The target was the cell division protein ZapA from Pectinatus.

Target sequence: MENKLTIDIYGEQYPIKGDVDIEYMKELADVVDTKMRELVKKNQYLPIQRIGVLTALHLADDYFRLKKDYDDLIKLLDK

Starting nanobody, numbered sequentially along the chain: EVQLVESGGGLVQPGRSLTLSCAASGFPVRLSIMTWYRQAPGKQRELVAFIAGNEAEYADSVKGRFTISRDNAKNSIYLQMNSLRPEDTALYYCAALPPLGLSSGDDYGYWGQGTQVTVSS

A model of the two together, with the target as the first chain:
Amino acid sequence: MENKLTIDIYGEQYPIKGDVDIEYMKELADVVDTKMRELVKKNQYLPIQRIGVLTALHLADDYFRLKKDYDDLIKLLDK
Amino acid sequence: EVQLVESGGGLVQPGRSLTLSCAASGFPVRLSIMTWYRQAPGKQRELVAFIAGNEAEYADSVKGRFTISRDNAKNSIYLQMNSLRPEDTALYYCAALPPLGLSSGDDYGYWGQGTQVTVSS
């Protein structure tokens, strides 16, 4: 099912169209927005494009940490 | 401040059902790997089940009898325990792995205080 949603991330509007859950997309937007605002506080002199890249790097790191934790739990269950 | 509060434990007869709840505060359960552990007196703590995203996994000893679930609106997880056996008697703990790199240390994460389940005639 195709949905339309306009999400707000750090004051910019992004129209999103696709087969996605609206509530899930809002959660994704909140995660990205929060991380960007944290990084802006620590990097006030960086252009927003570089803050975006830093945000992506931090989220990629979070992904690998959660994946490791997941894999460790699977091993604990002998799977 | 992060808190995990388990509830729903009690004394039940074999073959009956019980639902445990774990209410979380200070972090979103949807973005965390949430787990149930149990520990019987004199035994090692064992992993019972965990839920990550939309995936649930179970220890072989409880598969088909226990179901873990998540309610994002209440920021809670549950453990539905059916067909309870005396060997399920234990202190049941809810635990959370740190979400999105929020852990400042190498700790396992956050733990509740536990809720006692006793299965006896």

All structures and binding outcomes here are computed predictions, untested by experiment.

## Mutant 1: E57W

Glu57, in the binder's CDR2, lay against Ile74 of the target. In the prediction, E57W seemed to hurt binding badly. The mutant could not be placed reliably, perhaps because the indole was too bulky for the site. The starting design remained the template, the best design so far.

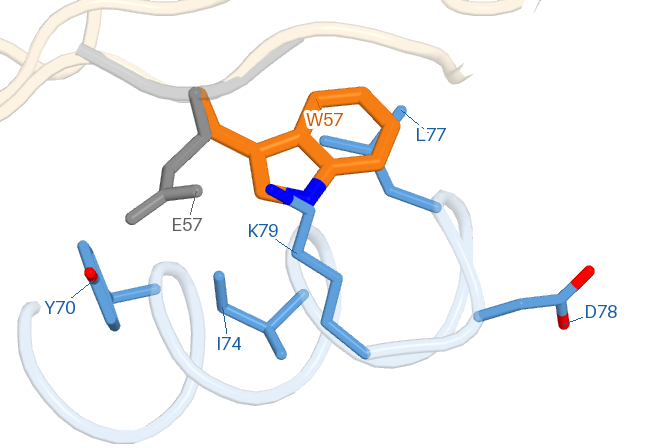
E57W overlaid on the template's pose near target Ile74 and Leu77, with the old side chain gray, the new one orange and target residues blue. In every panel, a dashed line is a polar contact in that particular model; the discussion ignores those that don't recur across predictions.

## Mutant 2: E57K

E57K reversed the charge of the same residue beside target Ile74. Introduced into the binder, it improved the predicted affinity, and this mutant became the template. Lys57 kept the Ile74 contact and formed no salt bridge, so the gain may have reflected a looser attraction to this aspartate-rich stretch of helix.

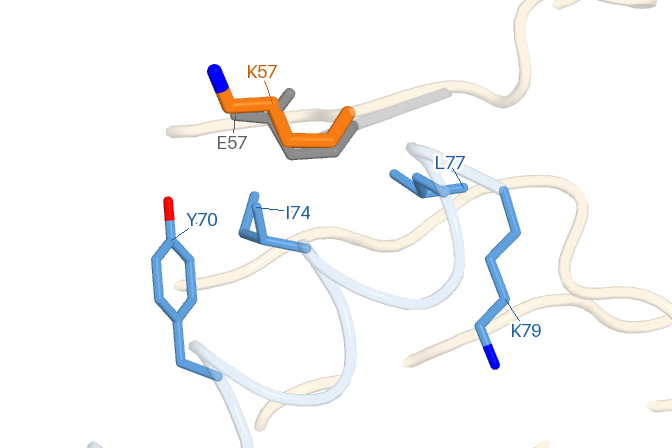
E57K beside target Tyr70, Ile74 and Leu77.

## Mutant 3: I33R+T35E+Y58H+G101E

In CDR1, Ile33 touched target Leu66 and Tyr70, and Thr35 touched Leu73. Tyr58 of CDR2 grazed target Leu77, while the backbone of Gly101 in CDR3 hydrogen-bonded to Asp62. The mutant's modelled binding was far weaker than the template's. No dependable pose emerged; new charges facing the target's leucines were a plausible cause.

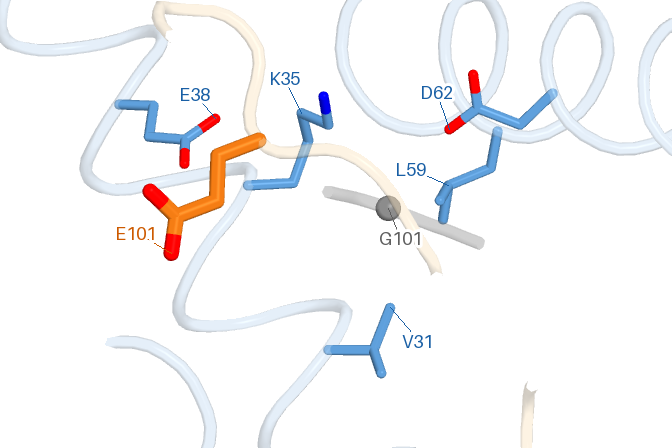
G101E overlaid on the template's pose near target Lys35, Glu38 and Asp62.

## Mutant 4: G101A

G101A added a methyl group where the binder's backbone bonded to target Asp62. This appeared to harm predicted binding. The complex could not be modelled with confidence, leaving no contacts to explain why alanine fared poorly in this template.

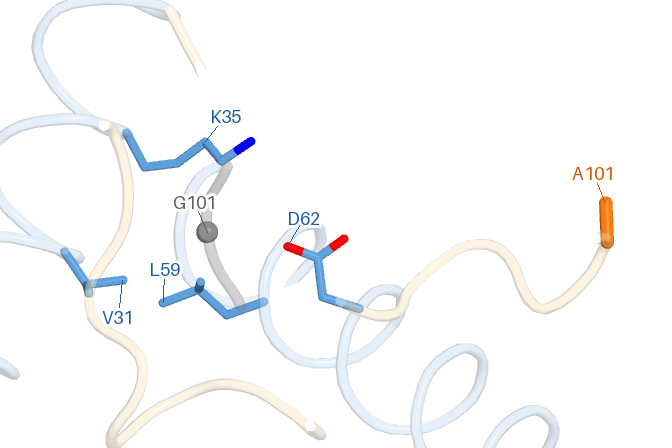
G101A overlaid on the template's pose near target Val31, Leu59 and Asp62.

## Mutant 5: S103A

Ser103 of CDR3 made a backbone hydrogen bond to target Lys35. With S103A in the binder, computed affinity was compromised. Ala103 lost the bond and only brushed target Arg65, although binder Ile33 gained contact with Leu73. Since a side-chain replacement broke a backbone bond, the loop had probably shifted.

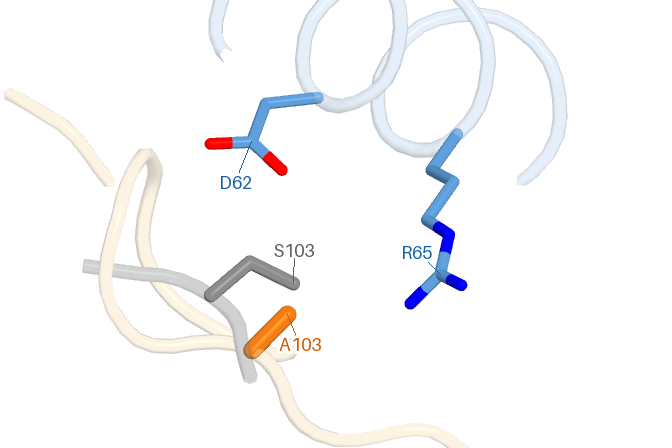
S103A with target Asp62 and Arg65.

## Mutant 6: R30I+L31I+F50Y

Arg30 of CDR1 formed salt bridges with target Asp21 and Glu27 and leaned on Tyr24; its neighbour Leu31 touched target Tyr24, Glu27 and Leu28. Phe50 of CDR2 covered target Tyr70, Leu73, Ile74 and Leu77. This mutant was predicted to bind much more weakly than the template. It had no reliable pose, possibly owing to the loss of arginine's charge or to a hydroxyl entering a hydrophobic patch.

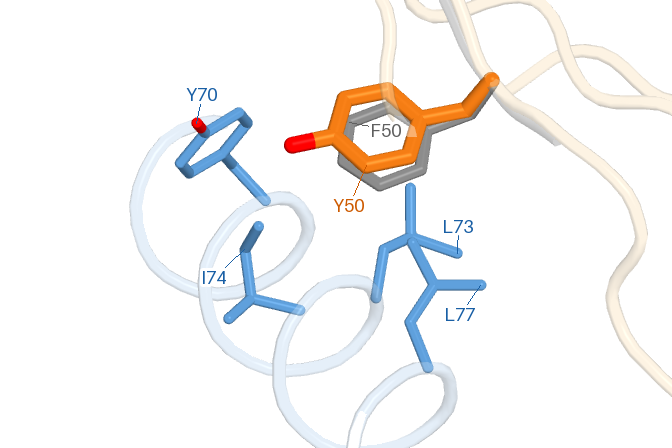
F50Y overlaid on the template's pose against target Tyr70, Leu73, Ile74 and Leu77.

## Mutant 7: L97I+G101A+Y108R

In CDR3, Leu97 rested on target Leu66 and Asp69, Gly101 bonded to Asp62, and Tyr108 had no lasting partner. Together the replacements seemed to help predicted binding, and all were carried forward.

Ile97 and Ala101 preserved the old contacts, while Arg108 formed a salt bridge with target Asp69 despite lying near the target's Arg65. Binder Ile33 also reached Asp69, and binder Thr35 left Leu73. The salt bridge was an attractive explanation, though Y108R was never tested alone. G101A, unfavorable by itself, was evidently acceptable in this company.

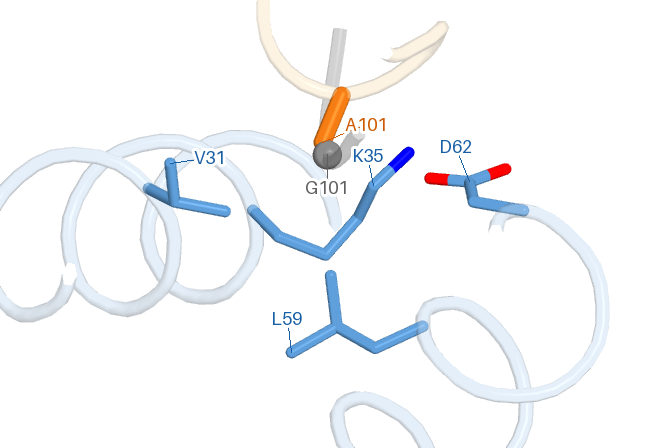
G101A with target Val31, Lys35, Leu59 and Asp62.

## Mutant 8: P28R+F50W+L100P+R108D

Pro28 of CDR1 touched target Glu27, and binder Phe50 covered the patch around Leu73. In CDR3, Leu100 met target Asp62 and Arg65, and Arg108 paired with Asp69. Once introduced, the replacements severely compromised predicted affinity. No trustworthy pose was found. Asp108 may have been repelled by target Asp69, and Trp50 may have crowded its site.

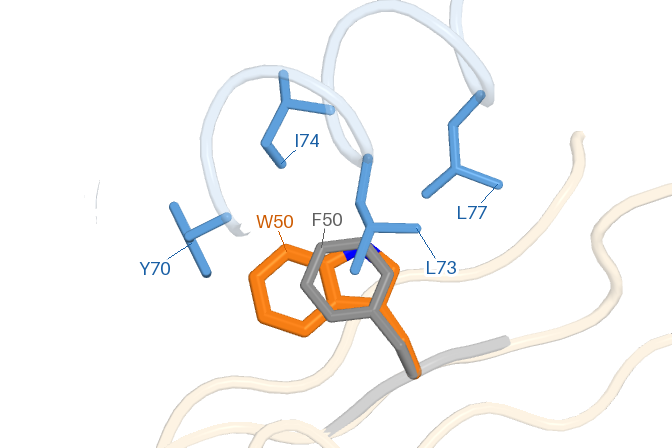
F50W overlaid on the template's pose against target Tyr70, Leu73, Ile74 and Leu77.

## Mutant 9: A101W

Binder Ala101 held target Asp62 through its backbone. Modelled binding of the A101W mutant was weaker than that of the template. Trp101 settled against target Val31 and Thr34 but gave up the hydrogen bond, suggesting that the large ring displaced the backbone and that the added packing did not compensate.

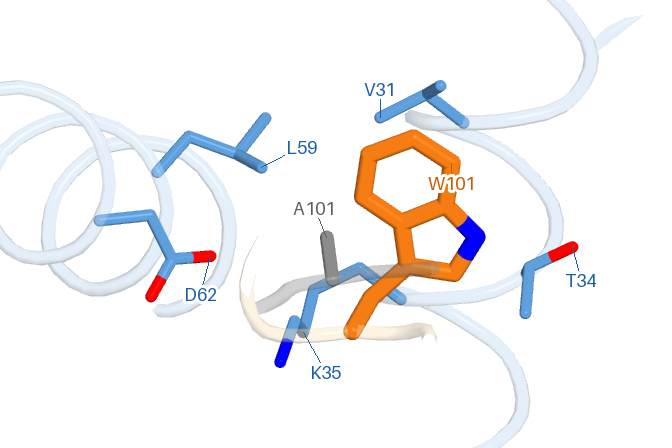
A101W with target Val31, Thr34 and Asp62.

## Mutant 10: L31Q+F50I+A52Y+Y58I

Binder Leu31 touched target Tyr24 and Glu27. In CDR2, Phe50 covered the hydrophobic patch, Ala52 met target Tyr70, and Tyr58 skimmed Leu77. The combination appeared to hurt computed binding.

Gln31 hydrogen-bonded to target Glu27 but lost Tyr24. Ile50 and Ile58 kept their predecessors' partners, and Tyr52 added target Leu66, as did binder Pro99. The lost Tyr24 contact or the smaller side chain at position 50 may have outweighed these additions.

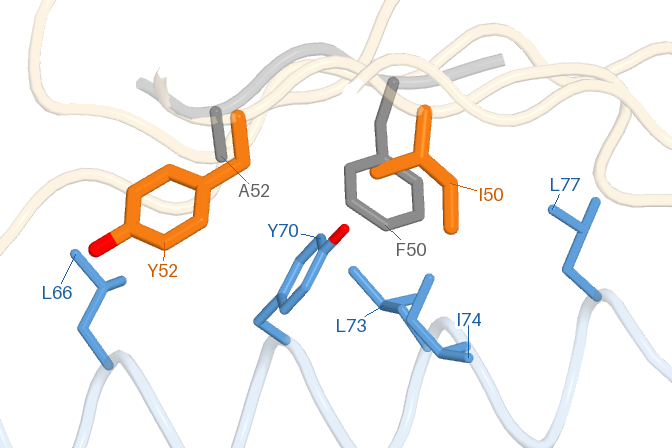
F50I+A52Y against target Leu66, Tyr70, Leu73, Ile74 and Leu77.

## Mutant 11: R30H+L31M+E55L

Binder Arg30 bridged target Asp21 and Glu27 and shared Tyr24 with its neighbour Leu31, while Glu55 of CDR2 hydrogen-bonded to target Tyr70. Placed in the binder, these replacements lowered the expected affinity. His30 hydrogen-bonded to Glu27 and Met31 touched it, but neither held Tyr24. Leu55 merely grazed Tyr70, and binder Pro99 gained target Leu66. Losing the salt bridges and the Tyr70 bond probably contributed.

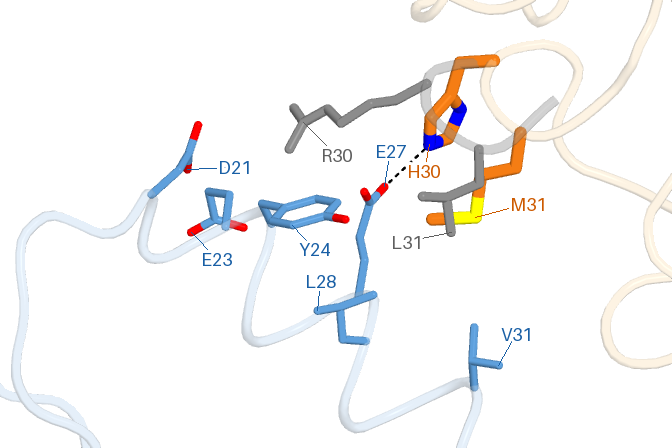
R30H+L31M with target Asp21, Tyr24 and Glu27.

## Mutant 12: R30S+E55R+L100G+R108L

The binder's Arg30 and Arg108 supplied its salt bridges, Glu55 bonded to target Tyr70, and Leu100 lay on target Asp62 and Arg65. The mutant's predicted binding fell far below the template's. Ser30, Arg55 and Gly100 made only glancing contacts, and Leu108 made none that persisted. Binder Leu31 lost target Tyr24, though binder Thr35 regained Leu73. Removing several anchors at once was the likely cause.

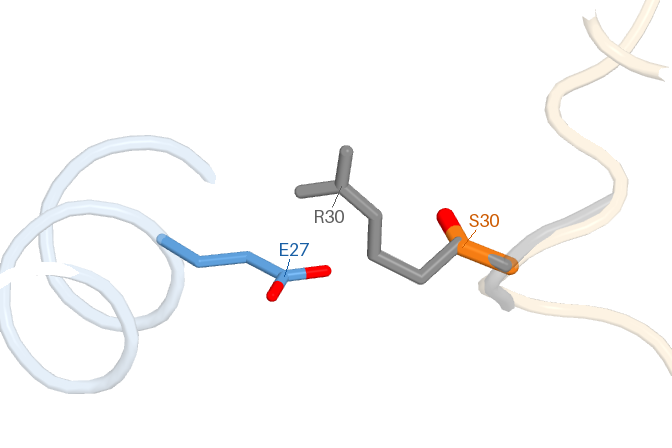
R30S near target Glu27, with the template superposed on the mutant's pose.

## Mutant 13: A52S+P98V+L100P+G109N

Binder Ala52 touched target Tyr70. In CDR3, Pro98 brushed target Leu66, Leu100 met Asp62 and Arg65, and Gly109 had no stable contact. These replacements seemed to benefit modelled binding, and the mutant became the template.

Ser52 stayed on Tyr70, Pro100 kept only Asp62, and neither Val98 nor Asn109 engaged the target steadily. Binder Ile97 gained target Leu73. The contacts explained little, although moving a proline along CDR3 may have favored a better-fitting loop shape.

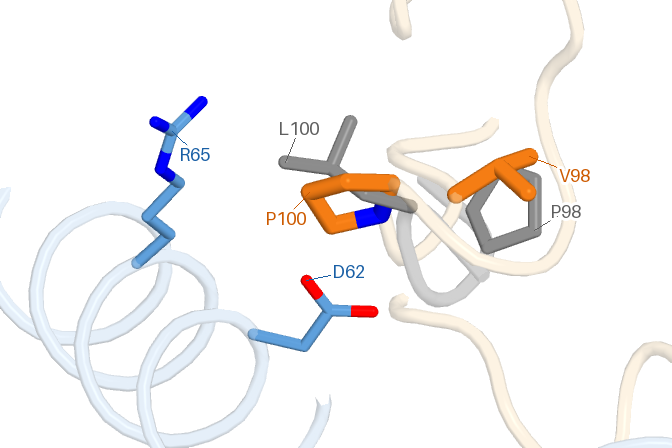
P98V+L100P with target Asp62 and Arg65.

## Mutant 14: P28E+E55A+A101V

Binder Pro28 lightly touched target Glu27, while Glu55 and Ala101 hydrogen-bonded to target Tyr70 and Asp62, respectively. Introduced together, the replacements greatly reduced predicted affinity.

Both bonds disappeared, Val101 only skimmed target Lys35 and Glu38, and Glu28 sat near the like-charged target Asp30. Binder Arg30 lost Asp21 and, along with Leu31, left Tyr24. Repulsion and lost bonds presumably outweighed new packing on target Glu27, Val31 and Arg65.

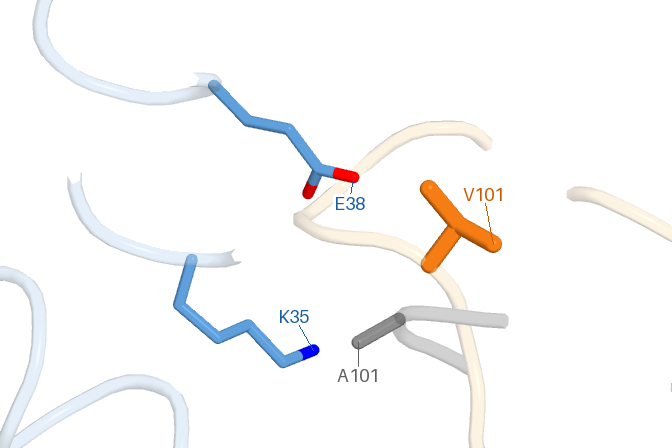
A101V near target Lys35 and Glu38, with the template superposed on the mutant's pose.

## Mutant 15: I33V+S52N+A59G+R108K

Binder Ile33 contacted target Leu66, Asp69 and Tyr70. In CDR2, Ser52 met Tyr70 and Ala59 grazed target Leu77, while Arg108 of CDR3 paired with Asp69. Computed binding was much weaker for this mutant than for the template. Val33 lost Asp69, yet the other replacements kept their contacts, including the salt bridge, and binder Ile97 gained Leu66. Such modest changes did not explain so large a drop.

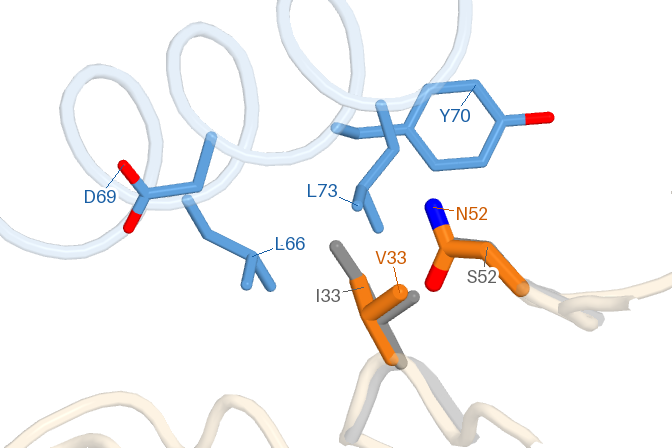
I33V+S52N with target Leu66, Asp69 and Tyr70.

## Mutant 16: P28L+R30W+L31V+S52Q

In CDR1, Pro28 brushed target Glu27, Arg30 bridged Asp21 and Glu27, and both Arg30 and Leu31 lay on Tyr24; binder Ser52 touched target Tyr70. The set appeared to damage predicted binding severely.

Trp30 spread over target Tyr24, Glu27, Leu28 and Val31, whereas the binder's new Leu28 and Val31 made only marginal contact. Gln52 kept Tyr70, and binder Pro99 and Pro100 gained target Asp62 and Arg65, respectively. Broader packing apparently could not substitute for the salt bridges.

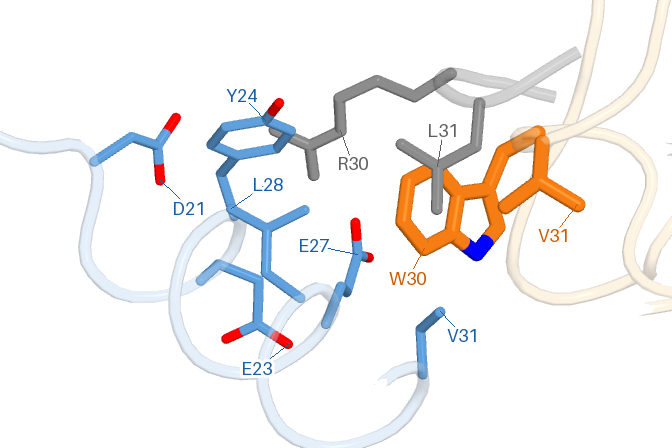
R30W+L31V with target Asp21, Tyr24, Glu27, Leu28 and Val31.

## Mutant 17: F50K+S52T+Y58F+I97V

Binder Phe50 covered the hydrophobic patch, flanked by Ser52 on target Tyr70 and Tyr58 just reaching target Leu77; binder Ile97 touched Asp69 and Leu73. With these replacements, expected affinity was sharply compromised. No credible pose resulted, plausibly because Lys50 brought a charge onto a nonpolar surface.

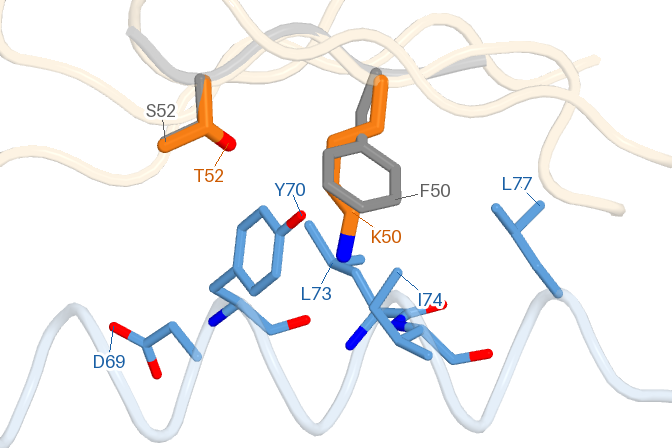
F50K+S52T overlaid on the template's pose near target Tyr70, Leu73, Ile74 and Leu77.

## Mutant 18: L31H+I33T+E55I

Binder Leu31 rested on target Tyr24, and Ile33 on target Leu66, Asp69 and Tyr70, while binder Glu55 bonded to Tyr70. The mutant's modelled binding was far weaker than the template's.

His31 hydrogen-bonded to target Glu27, but Thr33 and Ile55 scarcely reached the target. Binder Arg30 lost Asp21 and Tyr24, and binder Ser52 lost Tyr70, although Pro100 gained target Arg65 and Leu66. Polar residues at nonpolar CDR1 positions, with the loss of the Tyr70 bond, may have loosened the interface.

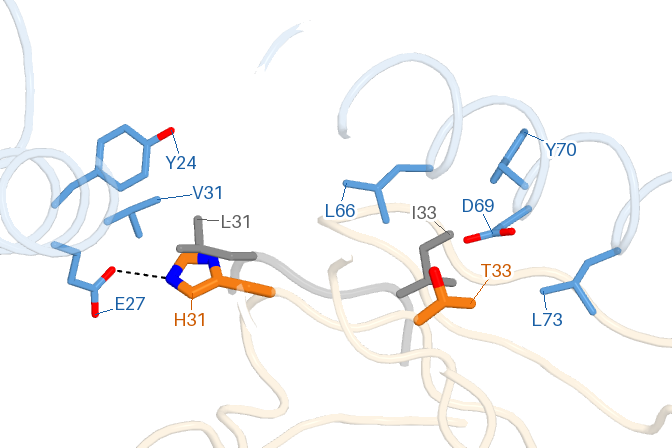
L31H+I33T with target Tyr24, Glu27, Tyr70 and Leu73.

## The resulting design

Mutant 13 was the best overall, carrying A52S+E57K+L97I+P98V+L100P+G101A+Y108R+G109N. Its predicted binding was far better than that of the starting nanobody, and its interface was modelled with moderate confidence.

Final sequence: EVQLVESGGGLVQPGRSLTLSCAASGFPVRLSIMTWYRQAPGKQRELVAFISGNEAKYADSVKGRFTISRDNAKNSIYLQMNSLRPEDTALYYCAAIVPPALSSGDDRNYWGQGTQVTVSS

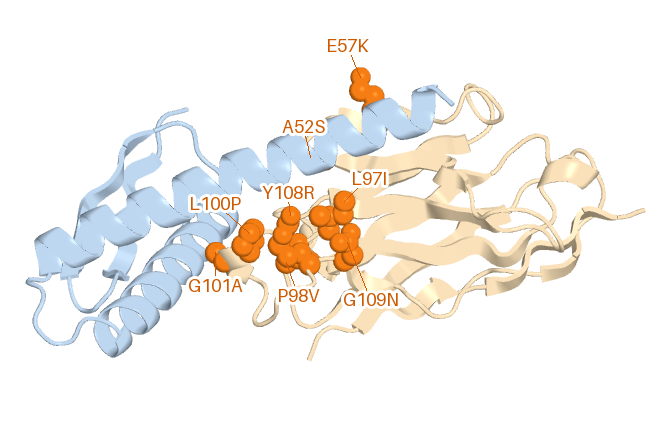
The final complex, with the target pale blue, the binder pale orange and side chains that differ from the start as orange spheres.

## What the predictions favored

The predictions favored a nonpolar core bordered by partners for ZapA's acidic residues. Binder Ile33, Phe50, Ile97 and framework Leu47 covered the target helix from Leu66 to Leu77, and binder Leu31 lay on Tyr24. Around them, Arg30 paired with target Asp21 and Glu27, Arg108 paired with target Asp69, and Glu55 hydrogen-bonded to target Tyr70. Small residues suited binder positions 52 and 101, the latter bonding to target Asp62 through its backbone. Lysine at 57 was the only replacement predicted to help on its own.

Tryptophan at 57 or 101 and alanine at 103 were individually disfavored. On the less direct evidence of combined replacements, the predictions also argued against removing either arginine, replacing Phe50 or Glu55, or putting polar or charged side chains at 31 and 33.